An antibody Fv against a bacterial sorting domain protein

Our starting design is an antibody Fv, modelled with its heavy-chain loops lying across the strands of a bacterial secretion system C-terminal sorting domain-containing protein. Nothing here comes from measurement; every structure and every effect is predicted.

Here is the target: MLYLDDMQTDIVVPVNEETNKLPNKFLLSQNYPNPFNPTTTIKYTIQTPLNHPFAKRGNTRGIPISLKVYDVLGREVATLVNKKQKPGAYKVEFNASNLPSGVYLYKLKAGSFVQVKKMILLK

And here is the starting design: VH: QVQLQESGAGLVKPSETLSLTCGVAGGLSPFELLSWIRQPPGKGLEWIGEIDIFRDTNYNPSLKSRVTISVDTSKSQFSLKLSSVTAADTAVYYCARSGDGKSYSRPFNYWGQGTLVTVSS VL: DIQMTQSPSILSASVGDRVTITCRASQSISNNLAWYQQKPGKAPTLVIYDASTLRSGVPSRFSGTESGTEFTLTISSLQPDDFATYYCQQYYSIPLTFGQGTKLEIK

Predicted starting complex, target first:
């Protein structure tokens, strides 16, 4: 399993060592560790467009990606990702040193794909 | 038993604003999208837009300049305003809920009963 | 926008028949396809999601398939309760779009 962080031209080619395979679905993974203190890793995948095979296809571009963290009242407490990203697998670290123990929500928006997951900060 | 309930005026004059509210029994969830969908009499379904508890919205581009969707978390309600209505906006308006904690873009698994809004002089 | 085209527009059938309704997407939508049943004067109800997954509580005579951009809803042995209008809907991209509907009528 390959993981990409803010990839660009060098990663336009396949991200899977075994098969040159890009992800075939959007996915937001459960953070690990969970519960966490104060650092956790969040992984996600960005789908390869089904009718636009990966490769140097001229104007192929990333899609808008945001990964934000909220408290249980729906208030934003962090933005972890807010940029265009190409298809691939990604991870990001979240450091909650300045936040109180409790339940937090993290939301991936990847074009029209949206998913929310829960994480527990236990200091 | 109905978990979503639309309410609002059933008759709206042309050029005015259609305003509807959906009450969500059992409360609002951060894992679900709240949507408005309409159906003109005898015709198909049109997605109007969506909102989540974090107040992020998406609107159908065909309606985007006239649509506002908002949420009131204290009342477990979300609302639709559609400005500058014409006879073409006459439809049954549904509120709907999607999501199962995995993906917001899952289909609408809960619908209100619908309310007819007629645009007429 | 992704256009969803249903066929037929009207389908006449008898109790006990096997019926198939087709929905075609104007581009690839993965398995992000739902089927709804709507009876007159009622809200739509979800029958199938993810192209082939039966919603809990839906009778096993309902099934869905996908092949490329073509999706089918099949009722293996039509019952009186199944006469309704059926809609497909894609949720791959915004705006979310529905097919125009197929009215399933008693012959």
């Amino acid at each position: 399993m390959l993981y990409l962080d803010d990839m660009q031209t060098d990663i336009v080619v396949p991200v899977n060592e075994e098969t040159n395979k890009l992800p075939n679905k959007f996915l937001l993974s459960q953070n690990y560790p969970n519960p966490f203190n104060p650092t956790t890793t969040i992984k996600y995948t960005i789908q390869t467009p089904l009718n636009h095979p990966f490769a140097k296809r001229g104007n192929t571009r990333g899609i808008p990606i945001s990964l934000k963290v909220y408290d249980v009242l729906g208030r934003e407490v962090a933005t972890l990702v807010n940029k265009k990203q190409k298809p691939g697998a990604y991870k990001v670290e979240f450091n909650a040193s300045n936040l109180p123990s409790g339940v937090y929500l993290y939301k991936l928006k990847a074009g029209s794909f949206v998913q929310v997951k829960k994480m527990i900060l236990l200091k | 038993q109905v978990q979503l309930q639309e309410s609002g005026a059933g008759l709206v004059k042309p050029s005015e604003t259609l305003s509807l509210t959906c009450g969500v029994a059992g409360g609002l969830s951060p894992f679900e999208l709240l949507s408005w969908i309409r159906q003109p009499p005898g015709k198909g379904l049109e997605w109007i837009g969506e909102i989540d508890i974090f107040r992020d919205t998406n609107y159908n581009p065909s309606l985007k300049s006239r649509v506002t969707i908002s949420v009131d978390t204290s009342k477990s309600q979300f609302s639709l305003k559609l400005s500058s209505v014409t006879a073409a906006d006459t439809a049954v308006y549904y509120c709907a809920r999607s999501g199962d904690g995995k993906s917001y873009s899952r289909p609408f698994n809960y619908w209100g009963q619908g309310t007819l809004v007629t645009v007429s002089s | 926008d992704i256009q969803m085209t249903q066929s037929p527009s009207i389908l006449s059938a008898s109790v006990g028949d096997r019926v198939t309704i087709t929905c075609r997407a104007s581009q690839s939508i993965s398995n992000n396809l739902a089927w709804y049943q709507q009876k007159p004067g009622k809200a739509p109800t979800l029958v199938i999601y993810d192209a082939s997954t039966l919603r809990s509580g839906v009778p096993s005579r309902f099934s869905g398939t996908e092949s490329g951009t073509e999706f089918t809803l099949t009722i293996s042995s039509l019952q009186p309760d199944d006469f309704a209008t059926y809609y497909c809907q894609q949720y791959y991209s915004i705006p979310l779009t529905f097919g125009q509907g197929t009215k399933l009528e008693i012959k």

Binder residues carry H: or L: for the heavy or light chain, and target residues have no prefix. Numbering is sequential along each chain, not an antibody scheme.

In CDR-H2, H:F54 rests against Y70, G74, L105, K107 and V116, while H:D52 and H:D56 form salt bridges with K107. In CDR-H1, H:P30 and H:F31 meet L105. CDR-H3 lays H:Y104 over V114 and V116 and makes backbone hydrogen bonds from H:Y104 to V114 and from H:K102 to Q115. In the light chain, L:S28 touches L50, and L:Y92 has a backbone hydrogen bond to S112. We compare each mutant with the working design, meaning the best one so far.

We begin with S to G at position H:98, a CDR-H3 residue with no steady target contact. Against the target, this mutant is predicted to perform better than the start, and it becomes the working design. The glycine makes no steady contact either, but L:I94 gains a backbone hydrogen bond to S112, while those from H:K102 and H:Y104 disappear. Perhaps glycine lets the loop settle differently; the contacts alone don't explain the gain.

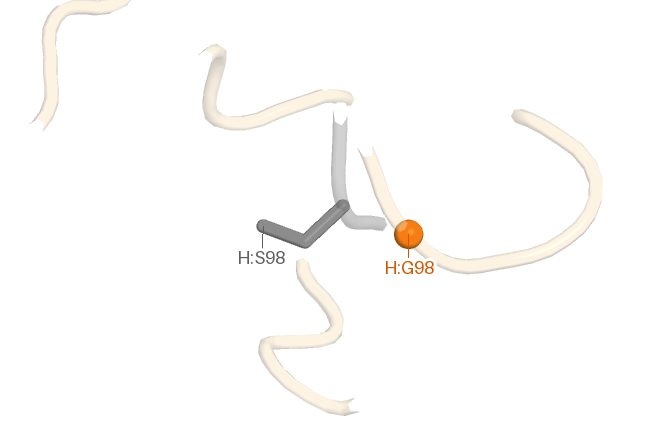
S to G at position H:98, with no target residue near enough to draw; close-ups show old side chains in gray, new ones in orange and target residues in blue. These views use one predicted model apiece and draw its polar contacts as dashes; the text counts only contacts that most of the models share.

Now take F to N at position H:54, where the ring lies against Y70, G74, L105, K107 and V116. In predicted binding, the advantage goes to the working design, by a wide margin. The mutant cannot be placed on the target with confidence. A small polar amide probably cannot replace the ring's broad nonpolar surface.

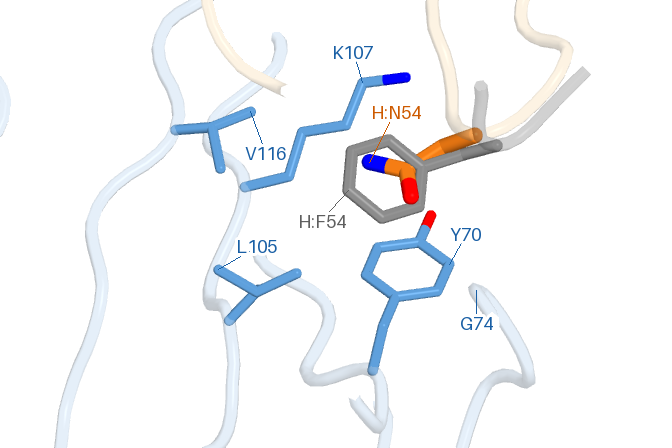
F to N at position H:54, laid onto the earlier pose beside Y70, G74, L105, K107 and V116.

In CDR-H1, consider F to W at position H:31, whose ring touches L105, V116 and K117. With this mutation, the binder is expected to bind less strongly. The pose shifts, and the tryptophan meets L4, D6 and V116, hydrogen bonding to the V116 backbone. H:Y104 regains its backbone bond with V114, and L:Y92 replaces L:I94 at S112. The larger ring seems to fit poorly at L105, and the new bonds apparently don't compensate.

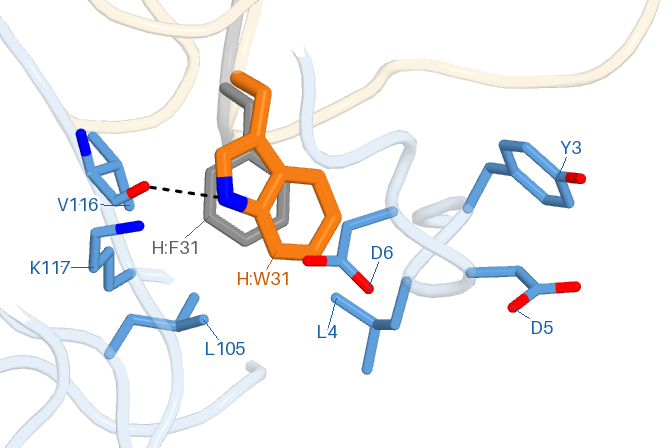
F to W at position H:31, with the old binder laid onto the new pose near L4, D6, L105, V116 and K117.

What about F to E at position H:31, replacing that same contact with L105, V116 and K117? The computed strength of binding shrinks sharply. No reliable pose emerges, plausibly because burying a carboxylate against leucine and valine is costly. We keep the phenylalanine.

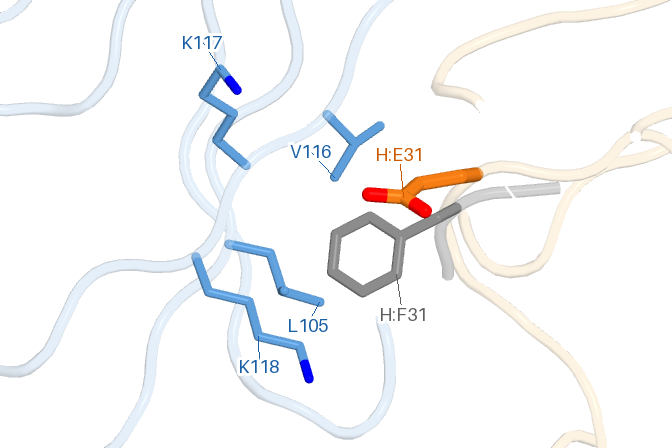
F to E at position H:31, with L105, V116, K117 and K118.

The next mutant combines D to K at position H:52, Y to D at position H:104 and S to F at position L:30. The aspartate pairs with K107, the tyrosine covers V114 and V116, and the serine grazes L50. At a glance, the prediction is that this hurts binding badly, and the pose is uncertain. Lysine may repel K107, and aspartate would suit the valines poorly, but we cannot divide the blame.

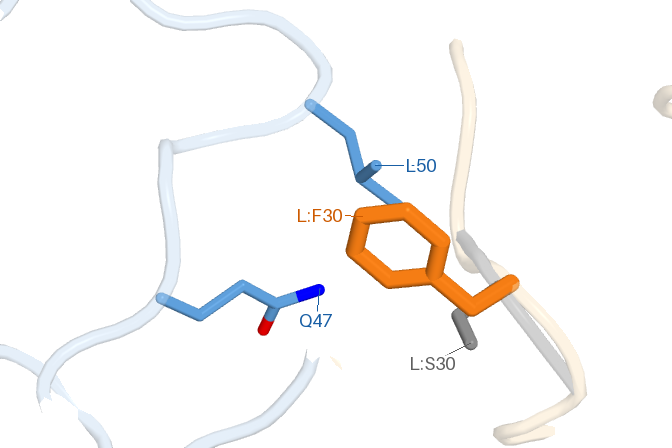
S to F at position L:30, laid onto the earlier pose near Q47 and L50.

Now D to W at position H:56, the other salt-bridge partner of K107. This mutant is predicted to perform far worse against the target than the working design. There is no trustworthy pose to inspect, but tryptophan removes a charge pair and adds considerable bulk, and either could matter.

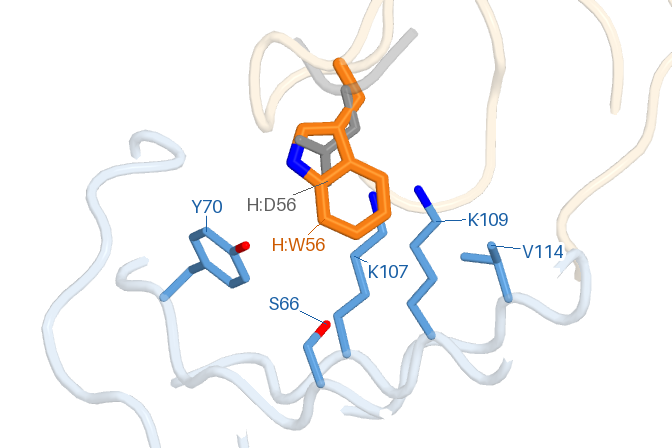
D to W at position H:56, with S66, Y70, K107, K109 and V114.

With D to S at position H:52, we change that partner of K107 on its own. Set against the working design, the mutant is at a large disadvantage in modelled binding, and its placement is unresolved. Serine brings neither bulk nor positive charge, so losing the salt bridge is probably enough to do the damage. Both aspartates stay.

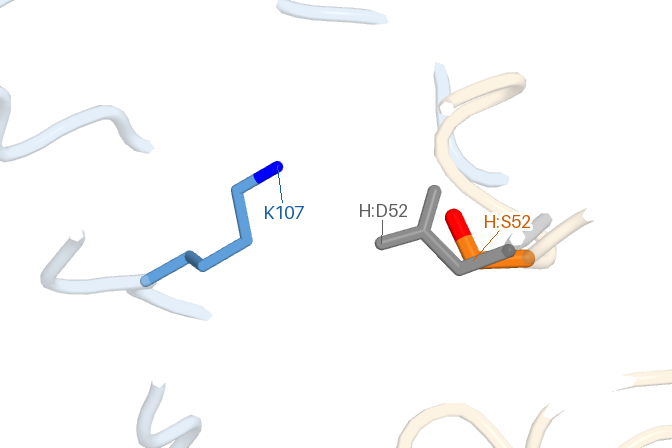
D to S at position H:52, beside K107.

Over in CDR-L1, we have S to Y at position L:30, where serine only brushes L50. Mutated this way, the binder is predicted to hold the target less strongly. Yet the tyrosine lies against Q47, P49 and L50 and hydrogen bonds to the backbones of T48 and L50. These contacts don't explain the loss, and they remind us that a busier interface need not be a better one.

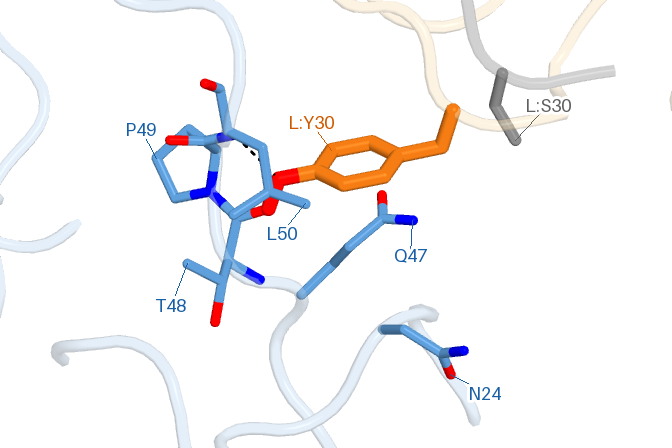
S to Y at position L:30, with N24, Q47, T48, P49 and L50.

Next come F to Y at position H:54, S to P at position H:103 and P to D at position H:107, together. The phenylalanine sits on its patch around L105, the serine just reaches Q115, and the proline has no steady contact. The predicted strength of binding grows, and all three mutations join H:G98 in the working design.

The pose shifts and L:I94 loses its bond to S112. The tyrosine keeps the phenylalanine's neighbours, while H:P103 and H:D107 make no steady contact. Retaining a ring likely preserves the packing, and relocating a proline may reshape CDR-H3, but no single mutation can take the credit.

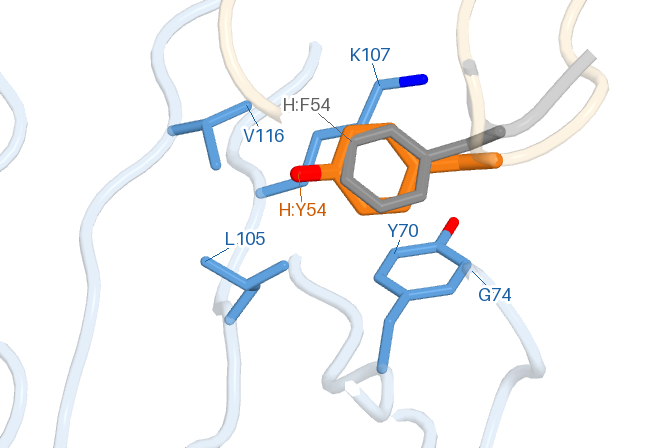
F to Y at position H:54, with Y70, G74, L105, K107 and V116.

Then we have Y to S at position H:54, replacing the ring that touches Y70, G74, L105, K107 and V116. In short, this seems to hurt predicted binding a great deal. Serine reaches only Y70 and G74, and the binder shifts. H:P30 trades L105 for V72, H:F31 leaves V116 and picks up V103 and K118, and H:Y104 loses V114. The ring appears to anchor the surrounding loops, which fits the asparagine result too.

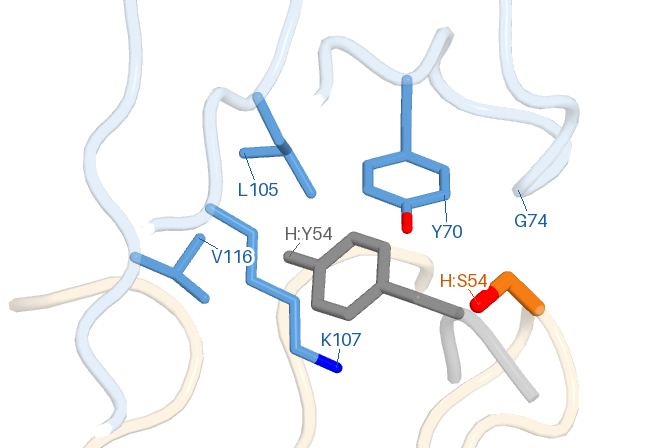
Y to S at position H:54, with Y70, G74, L105, K107 and V116.

Consider P to V at position H:30, where proline leans on L105. In the prediction, this mutant performs far worse than the working design. Valine still touches L105, but the pose moves and H:Y54 loses L105 and V116. Meanwhile H:Y104 reaches K107, and L:I94 regains its bond to S112. Proline's constrained shape may help keep the neighbouring loop's ring seated.

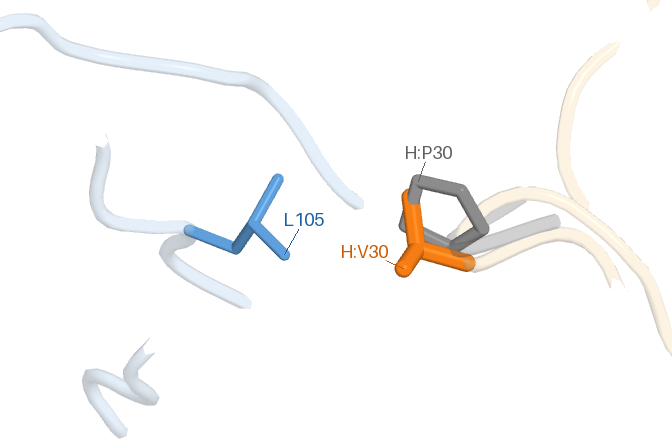
P to V at position H:30, beside L105.

Another combination brings Y to G at position H:54, Y to K at position H:104 and Y to W at position L:92. The first tyrosine covers the L105 patch, the second V114 and V116, and the third skims N51. The computed comparison strongly favors the working design, and the mutant has no dependable pose. Stripping both heavy-chain rings from the nonpolar surface is a likely cause, though the tryptophan's part is unknown.

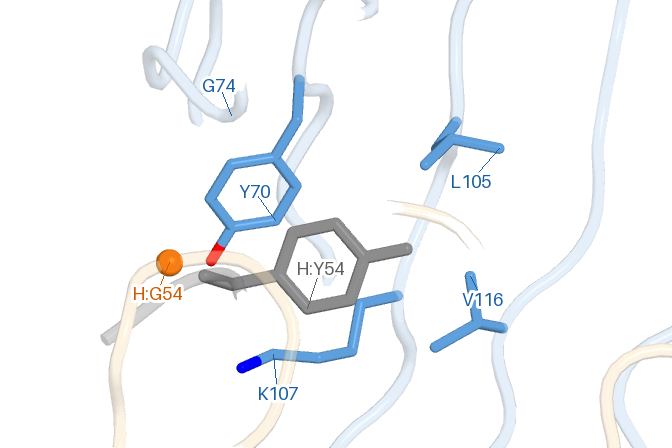
Y to G at position H:54, with Y70, G74, L105, K107 and V116.

Now L to A at position L:96, a CDR-L3 residue without lasting target contact. With this change, the binder is expected to bind more strongly, so we carry it forward. Alanine makes no steady contact either, but the framework residue H:T73 now rests against the target's L73. This part of CDR-L3 usually faces the heavy chain, so a smaller side chain might let the two domains adjust.

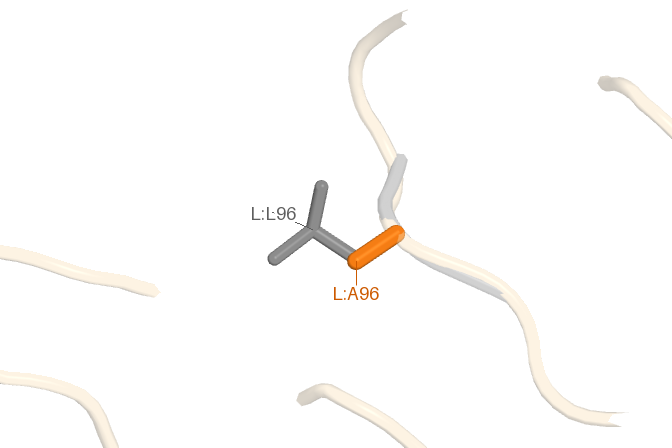
L to A at position L:96, with the old binder laid onto the new pose and no target residue near enough to draw.

Take D to P at position H:56 with P to Y at position H:103 and S to R at position H:105. Only the aspartate has a steady target partner, K107. The modelled strength of binding falls steeply, and no convincing pose is found. The missing carboxylate would fit the earlier tryptophan result at H:56, although altered loop shapes could contribute.

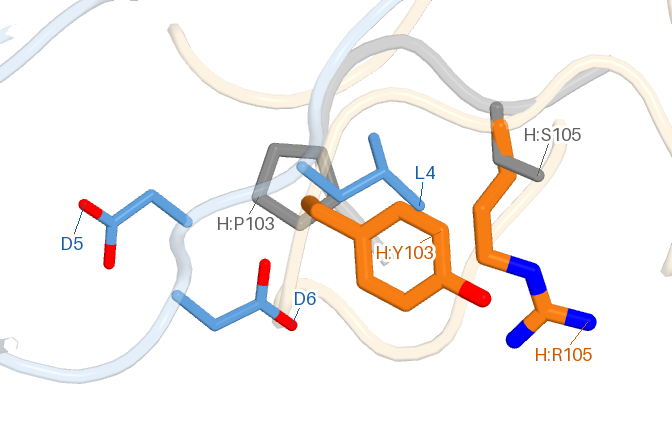
P to Y at position H:103 and S to R at position H:105, laid onto the earlier pose near L4, D5 and D6.

Now combine D to E at position H:52, G to P at position H:101 and R to K at position H:106. The aspartate bridges to K107, and the others have no regular target contact. The quick reading is that this badly hurts predicted binding, leaving the pose in doubt. Glutamate keeps the charge but may be too long, or proline may distort CDR-H3; this mutant cannot separate those possibilities.

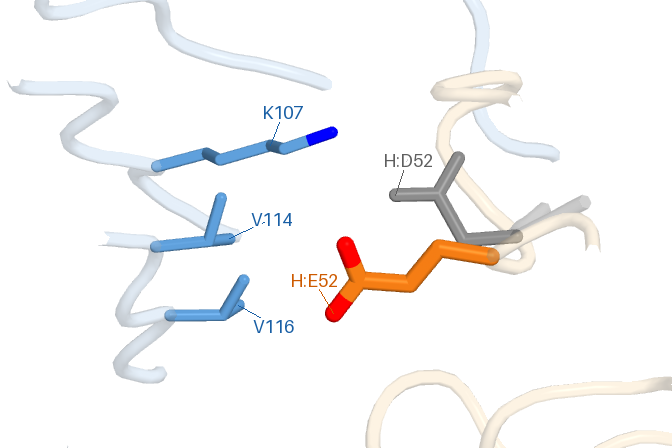
D to E at position H:52, laid onto the earlier pose with K107, V114 and V116.

The best design overall therefore carries H:Y54, H:G98, H:P103, H:D107 and L:A96, and it is predicted to bind far better than the start. Its confidently modelled interface retains the central rings and salt bridges. H:I53 also touches G74, and H:T73 both contacts L73 and hydrogen bonds to its backbone.

Here is its sequence: VH: QVQLQESGAGLVKPSETLSLTCGVAGGLSPFELLSWIRQPPGKGLEWIGEIDIYRDTNYNPSLKSRVTISVDTSKSQFSLKLSSVTAADTAVYYCARGGDGKPYSRDFNYWGQGTLVTVSS VL: DIQMTQSPSILSASVGDRVTITCRASQSISNNLAWYQQKPGKAPTLVIYDASTLRSGVPSRFSGTESGTEFTLTISSLQPDDFATYYCQQYYSIPATFGQGTKLEIK

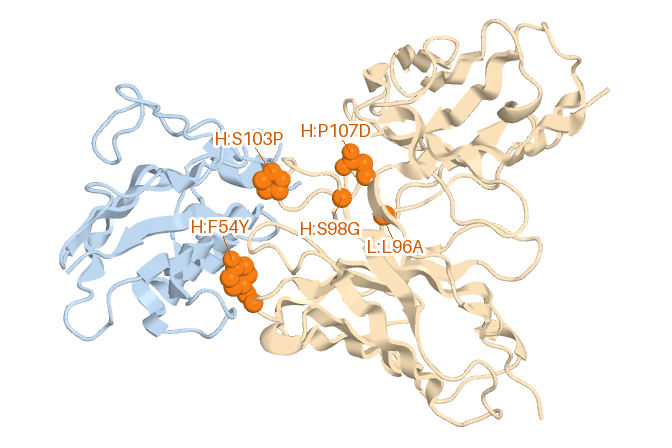
The whole final complex, with the target in pale blue, the binder in pale orange and side chains that differ from the start as orange spheres.

So what does this target want? The predictions favor an aromatic ring at H:54, spanning Y70, G74, L105, K107 and V116, with aspartates at H:52 and H:56 to pair with K107. Around that core they favor proline at H:30 and phenylalanine at H:31 against L105. They also favor keeping tyrosine at H:104 over V114 and V116, though we see it changed only in combinations. Gains can come from small residues outside the direct contacts, such as glycine at H:98 and alanine at L:96. The predictions argue against replacing the central rings with small or charged side chains, giving up either aspartate or the H:30 proline, and adding bulk at H:31 or L:30 merely to make more contacts.